A binder for this site on the ribosomal protein eL8/eL30/eS12/Gadd45 domain-containing protein faced a problem of mixed chemistry. The largely helical surface placed nonpolar side chains close to amides and charged groups. Covering nonpolar groups is generally favorable, but stripping water from their polar neighbors has a cost unless the binder supplies suitable partners.

Target sequence: MSIDQILNFLGLAMRAGKVKTGESVIVNEIKKGNLKLVIVANDASDNTAKLITDKCKSYKVPFRKFGNRNELGIALGKGERVNVGITDPGFAKKLLSMIDEYHKE

The binder was a nanobody (VHH) of 119 residues, with this starting sequence: QLQLVETGGGLVKPGGSLRLSCVVSGFTLDFYIDAWVRQAPGKELEWVSSIDSKGGSTYYEDSVKGRFTISTDNAKNTLYLQMSSLKPEDTAVYYCARYSLGGGKQEYWGQGTQVTVSS

Predicted complex (target, then binder):
């Protein structure tokens, strides 16, 4: 599993309308129970990472650290992004599996 | 050149069924996702369903879950969409697409097939 394969699949989820981004948007969608996975960039600030991961823990939303803000932004066809939320359980399950495989080497 | 050709569209009554086919020809990609995307008159493109090439994992837009089934036949290089319990709001041009997961982003699209659900 390569980082490019994961980023390209994330881009497909975005084209399918199953991706949210933006700190306030992500926090609100977590509270609504609409996110099935949250990805936080490895280079997110400590404050941003803590805010998002604490919310995920409180609302029992799976989260993973993956990539950096430039990589996530390019994958979504956007500027830099430090947090990404997946709204669809199927896309979320596949992304989670791909990220976990990547982290194992 | 990678080419995708959709067939199987037509006119069907509400509650009816259709099976769309997408024959893929040309070179082979190692890693890809196949998708069905539709466009109703006057609307933007809407993703319908996807299937990945490695594990056969399937993904569906909420409004078609339980009614549509995506599948592939690798021996025939063909992607399918089995549509059942069709509704007037499913009326659209249906496109198949292949999205490369390898280096760089590349999308390959068919020309579309019309599906009309009407009394």
């Amino acid at each position: 599993m390569s980082i490019d394969q994961i980023l390209n699949f994330l881009g497909l989820a975005m084209r399918a309308g199953k991706v949210k981004t933006g700190e306030s948007v992500i926090v609100n969608e977590i509270k609504k129970g609409n996110l099935k996975l949250v990805i936080v960039a490895n280079d997110a600030s400590d404050n941003t990472a803590k805010l998002i991961t604490d919310k995920c823990k409180s609302y029992k939303v799976p989260f993973r650290k993956f990539g950096n803000r430039n990589e996530l932004g390019i994958a979504l066809g956007k500027g830099e992004r430090v947090n990404v939320g997946i709204t669809d359980p199927g896309f979320a399950k596949k992304l989670l599996s791909m990220i976990d495989e990547y982290h194992k080497e | 050149q990678l080419q995708l050709v959709e067939t199987g569209g037509g006119l069907v009554k509400p509650g009816g069924s259709l099976r769309l086919s997408c024959v893929v020809s040309g070179f082979t990609l190692d890693f890809y996702i196949d998708a069905w995307v539709r466009q109703a008159p006057g609307k933007e493109l809407e993703w319908v369903s996807s299937i990945d090439s490695k594990g056969g994992s399937t993904y569906y837009e909420d409004s078609v879950k339980g009614r549509f089934t995506i599948s592939t036949d690798n021996a025939k290089n063909t992607l399918y969409l089995q549509m059942s319990s069709l509704k007037p709001e499913d009326t659209a041009v249906y496109y198949c697409a292949r999205y490369s997961l390898g280096g760089g982003k590349q999308e390959y699209w068919g020309q579309g097939t019309q599906v009309t659900v009407s009394s």

All structures and effects on binding were computed by a structure prediction model, and none was measured. Each mutant was made from the best design so far, called the template, and compared with it. Residues are numbered sequentially along each chain, not by an antibody scheme, and all mutations were in the binder. The starting design could not be placed reliably on the target.

## Mutant 1: Y99T

Y99T, in CDR3, ranked lower than the starting template. It exchanged a large aromatic side chain for a short, branched one while keeping a hydroxyl group. Neither design had a dependable pose, so the drop could not be traced to a contact.

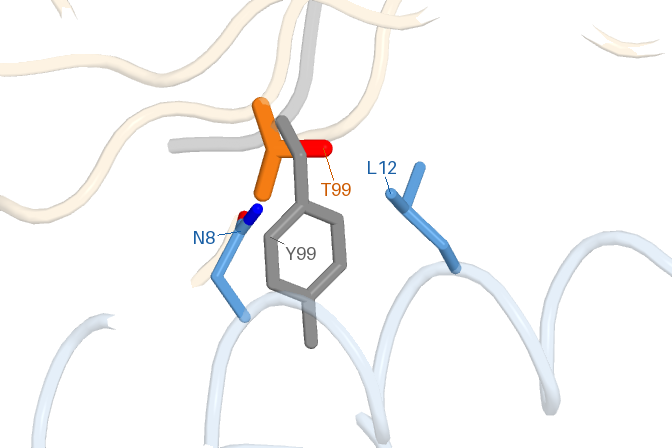
Y99T near target Asn8 and Leu12, with the old binder laid onto the new pose, the old side chain in gray, the new one in orange and target residues in blue. Each close-up shows one of several predicted models, with close polar atoms joined by dashes; the text follows the consensus of the predictions, so the two can differ.

## Mutant 2: G102T

The predicted effect of G102T was neutral, and the template was kept. Threonine added a side chain to CDR3 and would normally restrict the backbone more than glycine does. The binder's placement was uncertain with either residue.

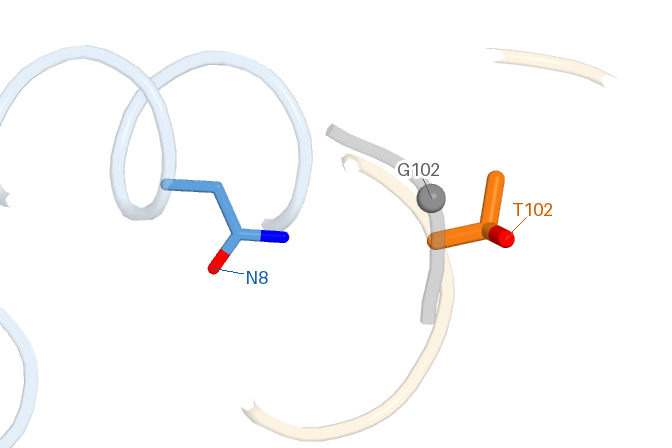
G102T shown with target Asn8.

## Mutant 3: D52Q

D52Q was expected to hurt binding. It replaced a negative charge in CDR2 with a longer, neutral amide. The charge may have been useful, but there was no trustworthy pose before or after to support that inference.

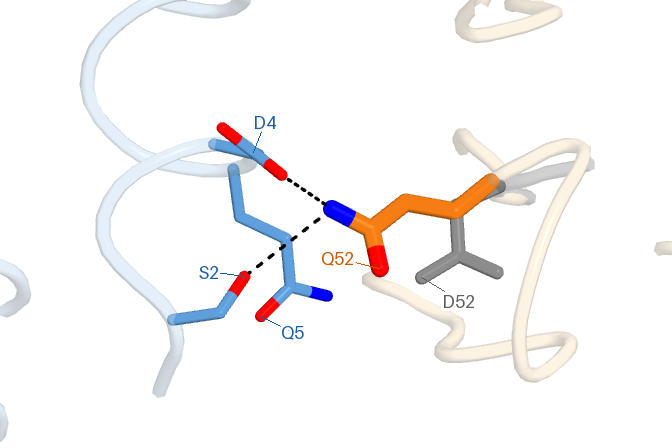
D52Q with target Ser2, Asp4 and Gln5, the old binder overlaid on the new pose.

## Mutant 4: Y59N and G102H

The pair Y59N and G102H came out behind in the prediction. CDR2 lost an aromatic ring, while CDR3 gained an imidazole in place of glycine. The docking remained unresolved, and the effects of the two mutations could not be separated.

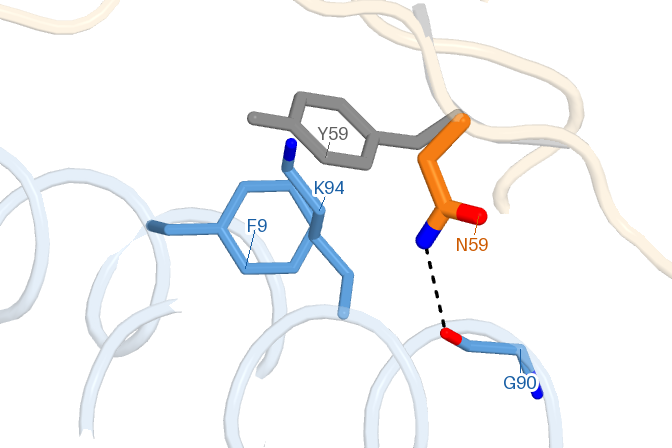
Y59N with target Phe9, Gly90 and Lys94, the old binder overlaid on the new pose.

## Mutant 5: I33H

I33H gave a poorer predicted binder. Histidine is flatter and more polar than the isoleucine it replaced in CDR1. A preference for a nonpolar side chain was one possible reading, although no reliable contacts were available to check it.

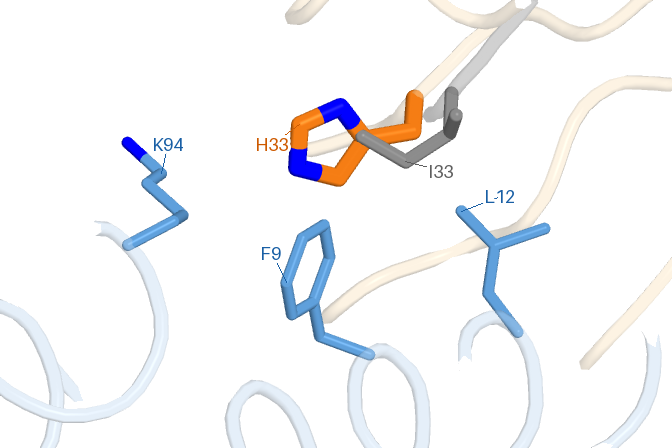
I33H shown with target Phe9, Leu12 and Lys94.

## Mutant 6: Y99D

For Y99D, the predicted effect was negative, again without a settled pose. Aspartate, like threonine earlier, was much smaller than tyrosine and had no ring. Together the two results suggested that size or aromatic character mattered at binder position 99.

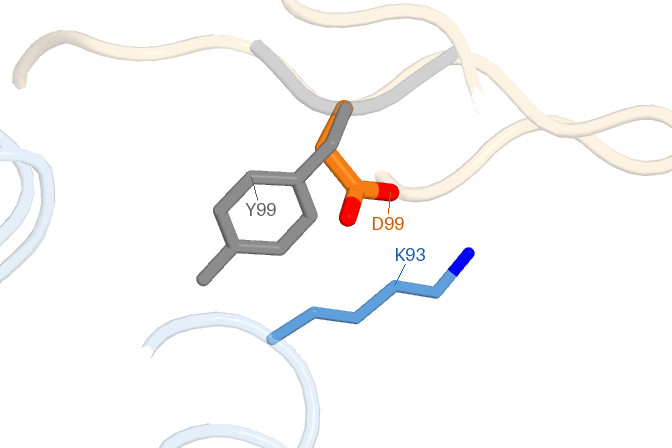
Y99D with target Lys93, the old binder superimposed on the new pose.

## Mutant 7: L101R and G104T

Combining L101R with G104T produced a mutant that ranked lower. CDR3 traded a nonpolar side chain for a positive charge and also lost a flexible glycine. Either mutation could have been responsible, and the modelled complex was too uncertain to offer an explanation.

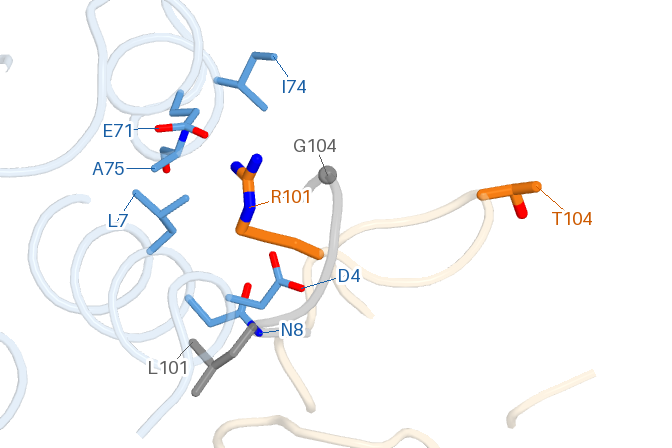
L101R and G104T with target Asp4, Leu7, Asn8, Glu71, Ile74 and Ala75, the old binder overlaid on the new pose.

## Mutant 8: S50M

S50M ranked about level with the template and was not carried forward. Replacing a small polar side chain in CDR2 with a long, nonpolar one was a considerable chemical change, yet it left the binder's position undefined.

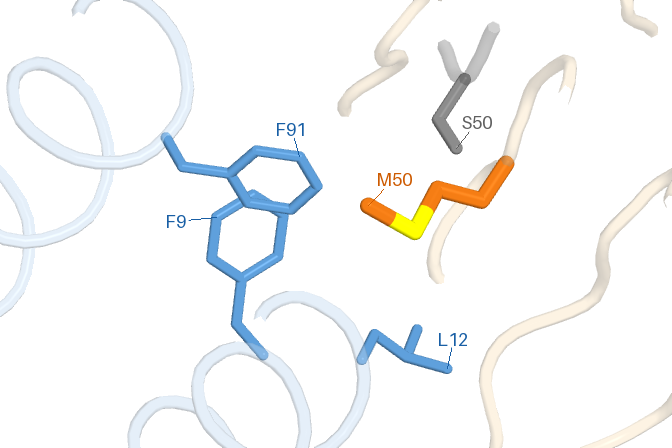
S50M shown with target Phe9, Leu12 and Phe91.

## Mutant 9: Y99T and S100V

Together, Y99T and S100V were expected to hurt. Y99T had already ranked lower alone, and a neighboring valine did not bring it back to the template's level. No credible pose emerged, and the valine's own effect remained unknown.

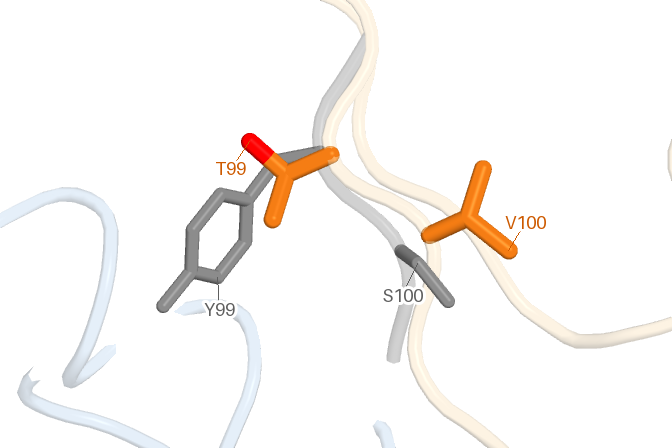
Y99T and S100V, with the old binder laid onto the new pose and no target residue close enough to draw.

## Mutant 10: Y59R

With Y59R, the nanobody was a poorer predicted binder. Arginine kept a large side chain in CDR2 but replaced the ring with a flexible, charged group. Bulk alone therefore seemed insufficient here, though the contacts were too uncertain to say why.

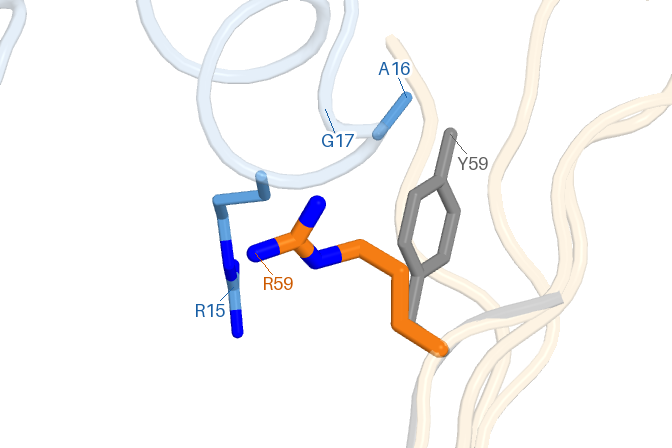
Y59R with target Arg15, Ala16 and Gly17, the old binder superimposed on the new pose.

## Mutant 11: Y59D and L101N

The predicted effect of Y59D with L101N was negative. Both mutations replaced side chains suited to nonpolar packing with small polar ones. Lost packing was a plausible cause, but without a defined pose it could not be assigned to either position.

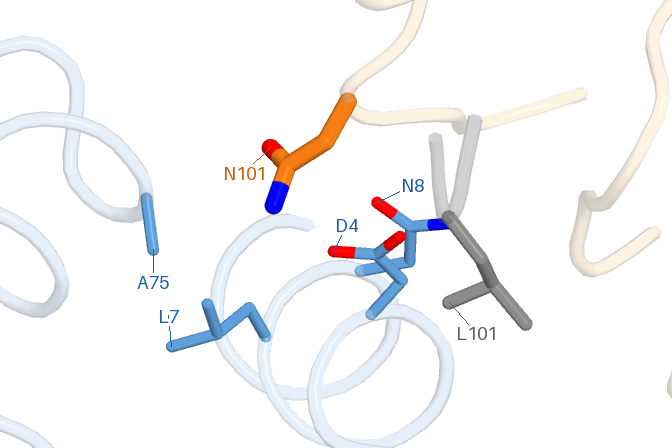
L101N with target Asp4, Leu7, Asn8 and Ala75, the old binder overlaid on the new pose.

## Mutant 12: L101Y

L101Y came out behind in the prediction. This mutant changed binder Leu101 alone, so it indicated that leucine was preferred over a larger aromatic residue. Its placement was unreliable and gave no reason for that preference. The starting design was still the template.

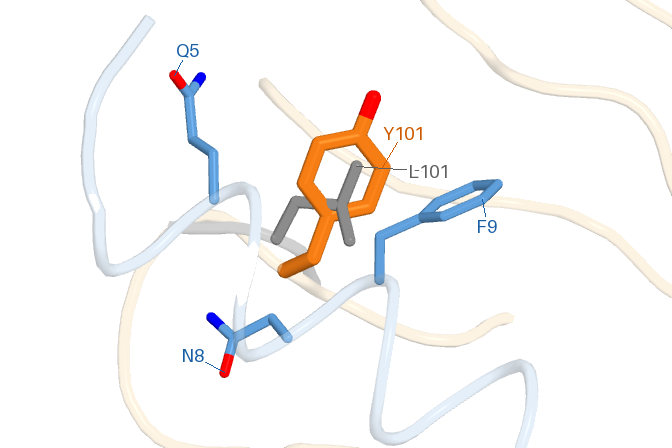
L101Y shown with target Gln5, Asn8 and Phe9.

## Mutant 13: G55D

G55D was expected to help, and this mutant became the template. With glycine at this CDR2 position, the binder had lacked a dependable pose. With aspartate it took up a defined one, in which binder Asp55 formed a salt bridge with target Lys94.

A carboxylate is a natural partner for the positive tip of a lysine, whereas glycine has no side chain to offer. The added charge pair probably helped to locate CDR2 against that target helix.

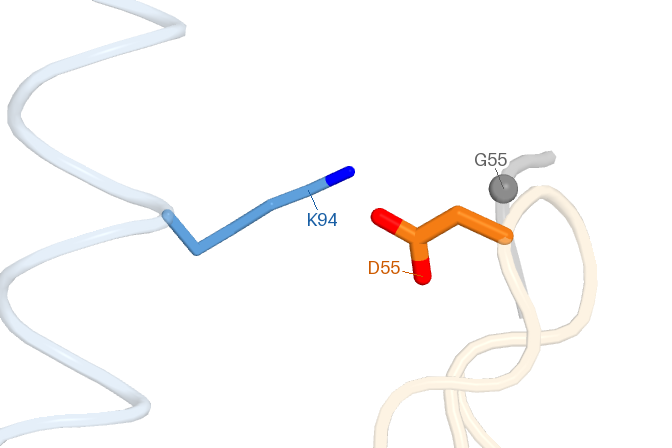
G55D shown with target Lys94.

## Mutant 14: I33P

I33P ranked far lower than the new template and was discarded. Binder Ile33 had rested against target Phe9 and Leu12, and with proline there the complex was no longer predicted with confidence.

Proline is also nonpolar, but it has less reach, constrains the backbone and lacks an amide hydrogen. It may have spoiled the packing or distorted CDR1. The earlier drop with histidine was also consistent with a need for a well-fitting aliphatic side chain.

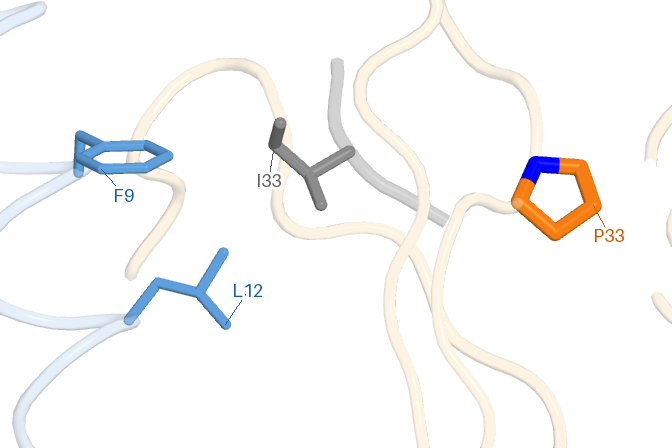
I33P with target Phe9 and Leu12, the mutant laid onto the template's pose.

## Mutant 15: Q106F

Q106F made a far better predicted binder and joined G55D in the template. In CDR3, Gln106 had only grazed target Asn8, whereas Phe106 lay against target Leu12. A phenyl ring can cover a leucine without burying polar atoms, which likely contributed to the gain.

Contacts shifted elsewhere too. Binder Tyr59 gained packing against target Phe9, and binder Asp62 formed a salt bridge with target Lys18, although binder Lys65 also brought a like charge near that lysine. Binder Trp47 lost its packing with target Lys18, and binder Glu107 lost its salt bridge with target Arg15. The large effect may thus have reflected a wider adjustment of the interface.

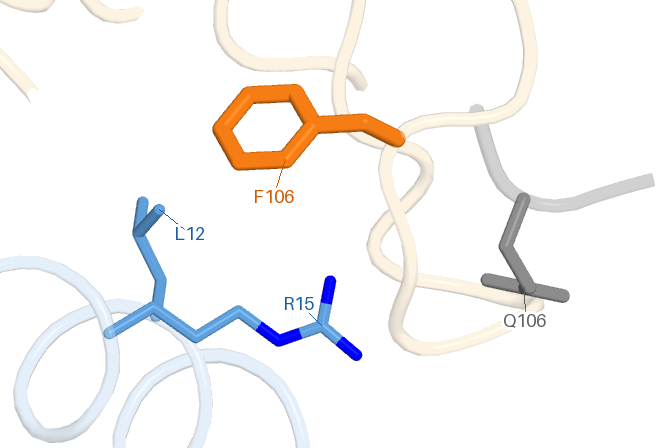
Q106F with target Leu12 and Arg15, the old binder overlaid on the new pose.

## Mutant 16: G102N and G103R

The mutant carrying G102N and G103R came out ahead in the prediction, and both mutations entered the template. Binder Gly102 had made a backbone hydrogen bond to target Asn8. Asn102 kept it and added a hydrogen bond to target Gln5. Binder position 103 only brushed target Asn8, whether as glycine or arginine. Elsewhere, binder Tyr99 gained a hydrogen bond to target Arg15.

Asparagine can both donate and accept hydrogen bonds, which suits a glutamine partner, and it reaches farther than the threonine that had made no difference in the starting design. Still, neither mutation was tried alone, so the improvement belonged to the pair.

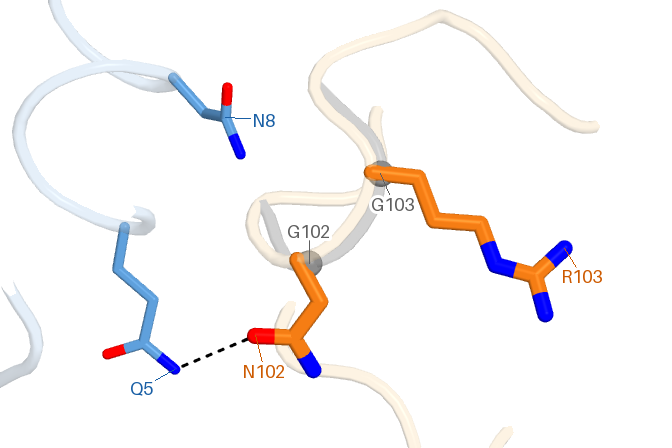
G102N and G103R shown with target Gln5 and Asn8.

## Mutant 17: L101G

The predicted effect of L101G was strongly negative, leaving the template unchanged. Binder Leu101 had packed against target Phe9 and made a backbone hydrogen bond to target Asn8, while the glycine mutant had no reliable pose. Glycine could in principle make the same backbone bond, so the likelier causes were the missing nonpolar side chain and a looser loop.

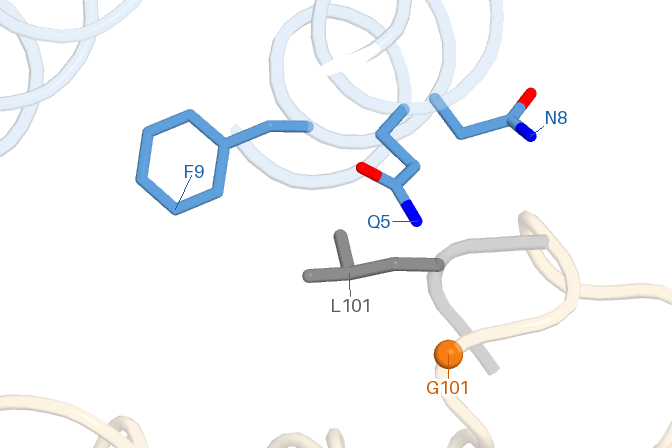
L101G with target Gln5, Asn8 and Phe9, the mutant laid onto the template's pose.

## Mutant 18: L101H and G104Q

L101H with G104Q yielded a far poorer predicted binder. In the template, Leu101 had engaged target Asn8 and Phe9, and binder Gly104 had made a backbone hydrogen bond to target Arg15. The mutant could not be placed with confidence. Histidine may have matched the phenyl ring less well, or glutamine may have disfavored a loop shape that glycine allowed, but their shares were not separable.

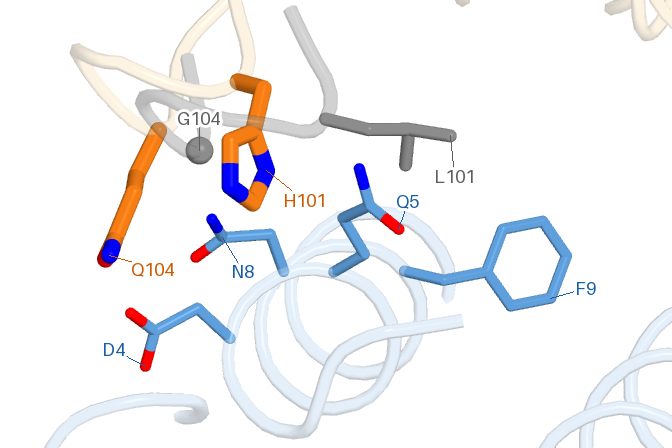
L101H and G104Q with target Asp4, Gln5, Asn8 and Phe9, the mutant laid onto the template's pose.

## Mutant 19: D55E and Y99N

D55E and Y99N together came out far behind in the prediction and were not kept. Binder Asp55 had paired with target Lys94. Binder Tyr99 had packed against target Asn8, Leu12 and Arg15, with hydrogen bonds to Arg15 and to the backbone of Asn8 and Leu12. No dependable pose survived the mutations.

Glutamate retained the charge with a longer reach, whereas asparagine removed the ring altogether. Given the earlier results at position 99, Y99N was the more plausible cause, although a cost from D55E could not be excluded.

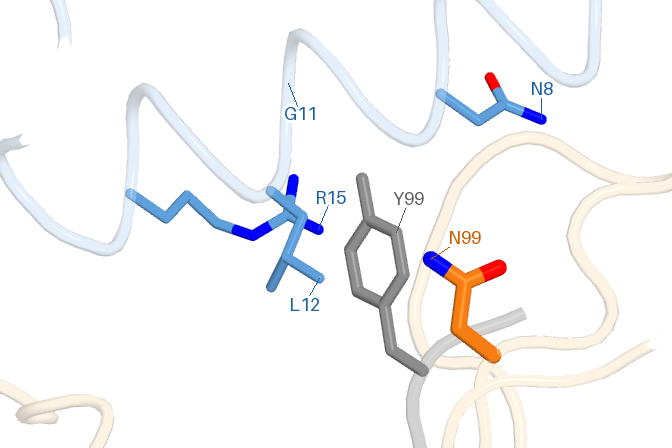
Y99N shown with target Asn8, Gly11, Leu12 and Arg15.

## The best design and what the target favored

Mutant 16 was the best overall. It carried G55D, G102N, G103R and Q106F, ranked far higher than the start and had a confidently predicted interface.

Final sequence: QLQLVETGGGLVKPGGSLRLSCVVSGFTLDFYIDAWVRQAPGKELEWVSSIDSKDGSTYYEDSVKGRFTISTDNAKNTLYLQMSSLKPEDTAVYYCARYSLNRGKFEYWGQGTQVTVSS

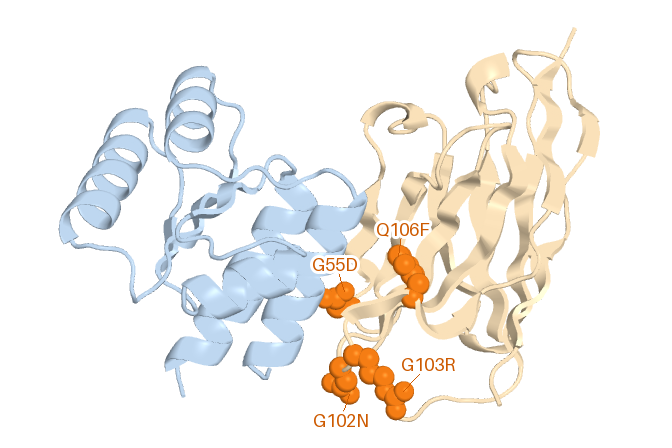
The whole final complex, with the target in pale blue, the binder in pale orange and side chains that differ from the start as orange spheres.

The predictions favored nonpolar and aromatic cover over target Phe9, Leu12 and Phe91. Binder Ile33 and Leu101 supplied aliphatic packing, while Trp47, Tyr59, Tyr99 and Phe106 supplied rings. Tyrosine appeared especially suited to position 99, where it combined packing with hydrogen bonds. Binder Phe31 also lay against target Gln5, although neither it nor Trp47 was varied.

Around that patch, the favored design matched the target's polar groups. Binder Asp52 and Asp55 formed salt bridges with target Lys94. Framework Asp62 and Lys65 paired with target Lys18 and Asp88 respectively, though each also sat near a like charge. In CDR3, Asn102 hydrogen-bonded to target Gln5, and backbone hydrogen bonds linked binder positions 101 and 102 to target Asn8, and binder Gly104 to target Arg15.

The predictions disfavored small polar residues at binder position 99, histidine or proline at 33, glycine or tyrosine at 101, arginine at 59 and glutamine in place of the acid at 52. Replacing Gly104 also looked risky, but was tried only alongside mutations of Leu101. Overall, they favored fitted aliphatic side chains at 33 and 101, aromatic ones at 59, 99 and 106, and acidic ones facing target Lys94.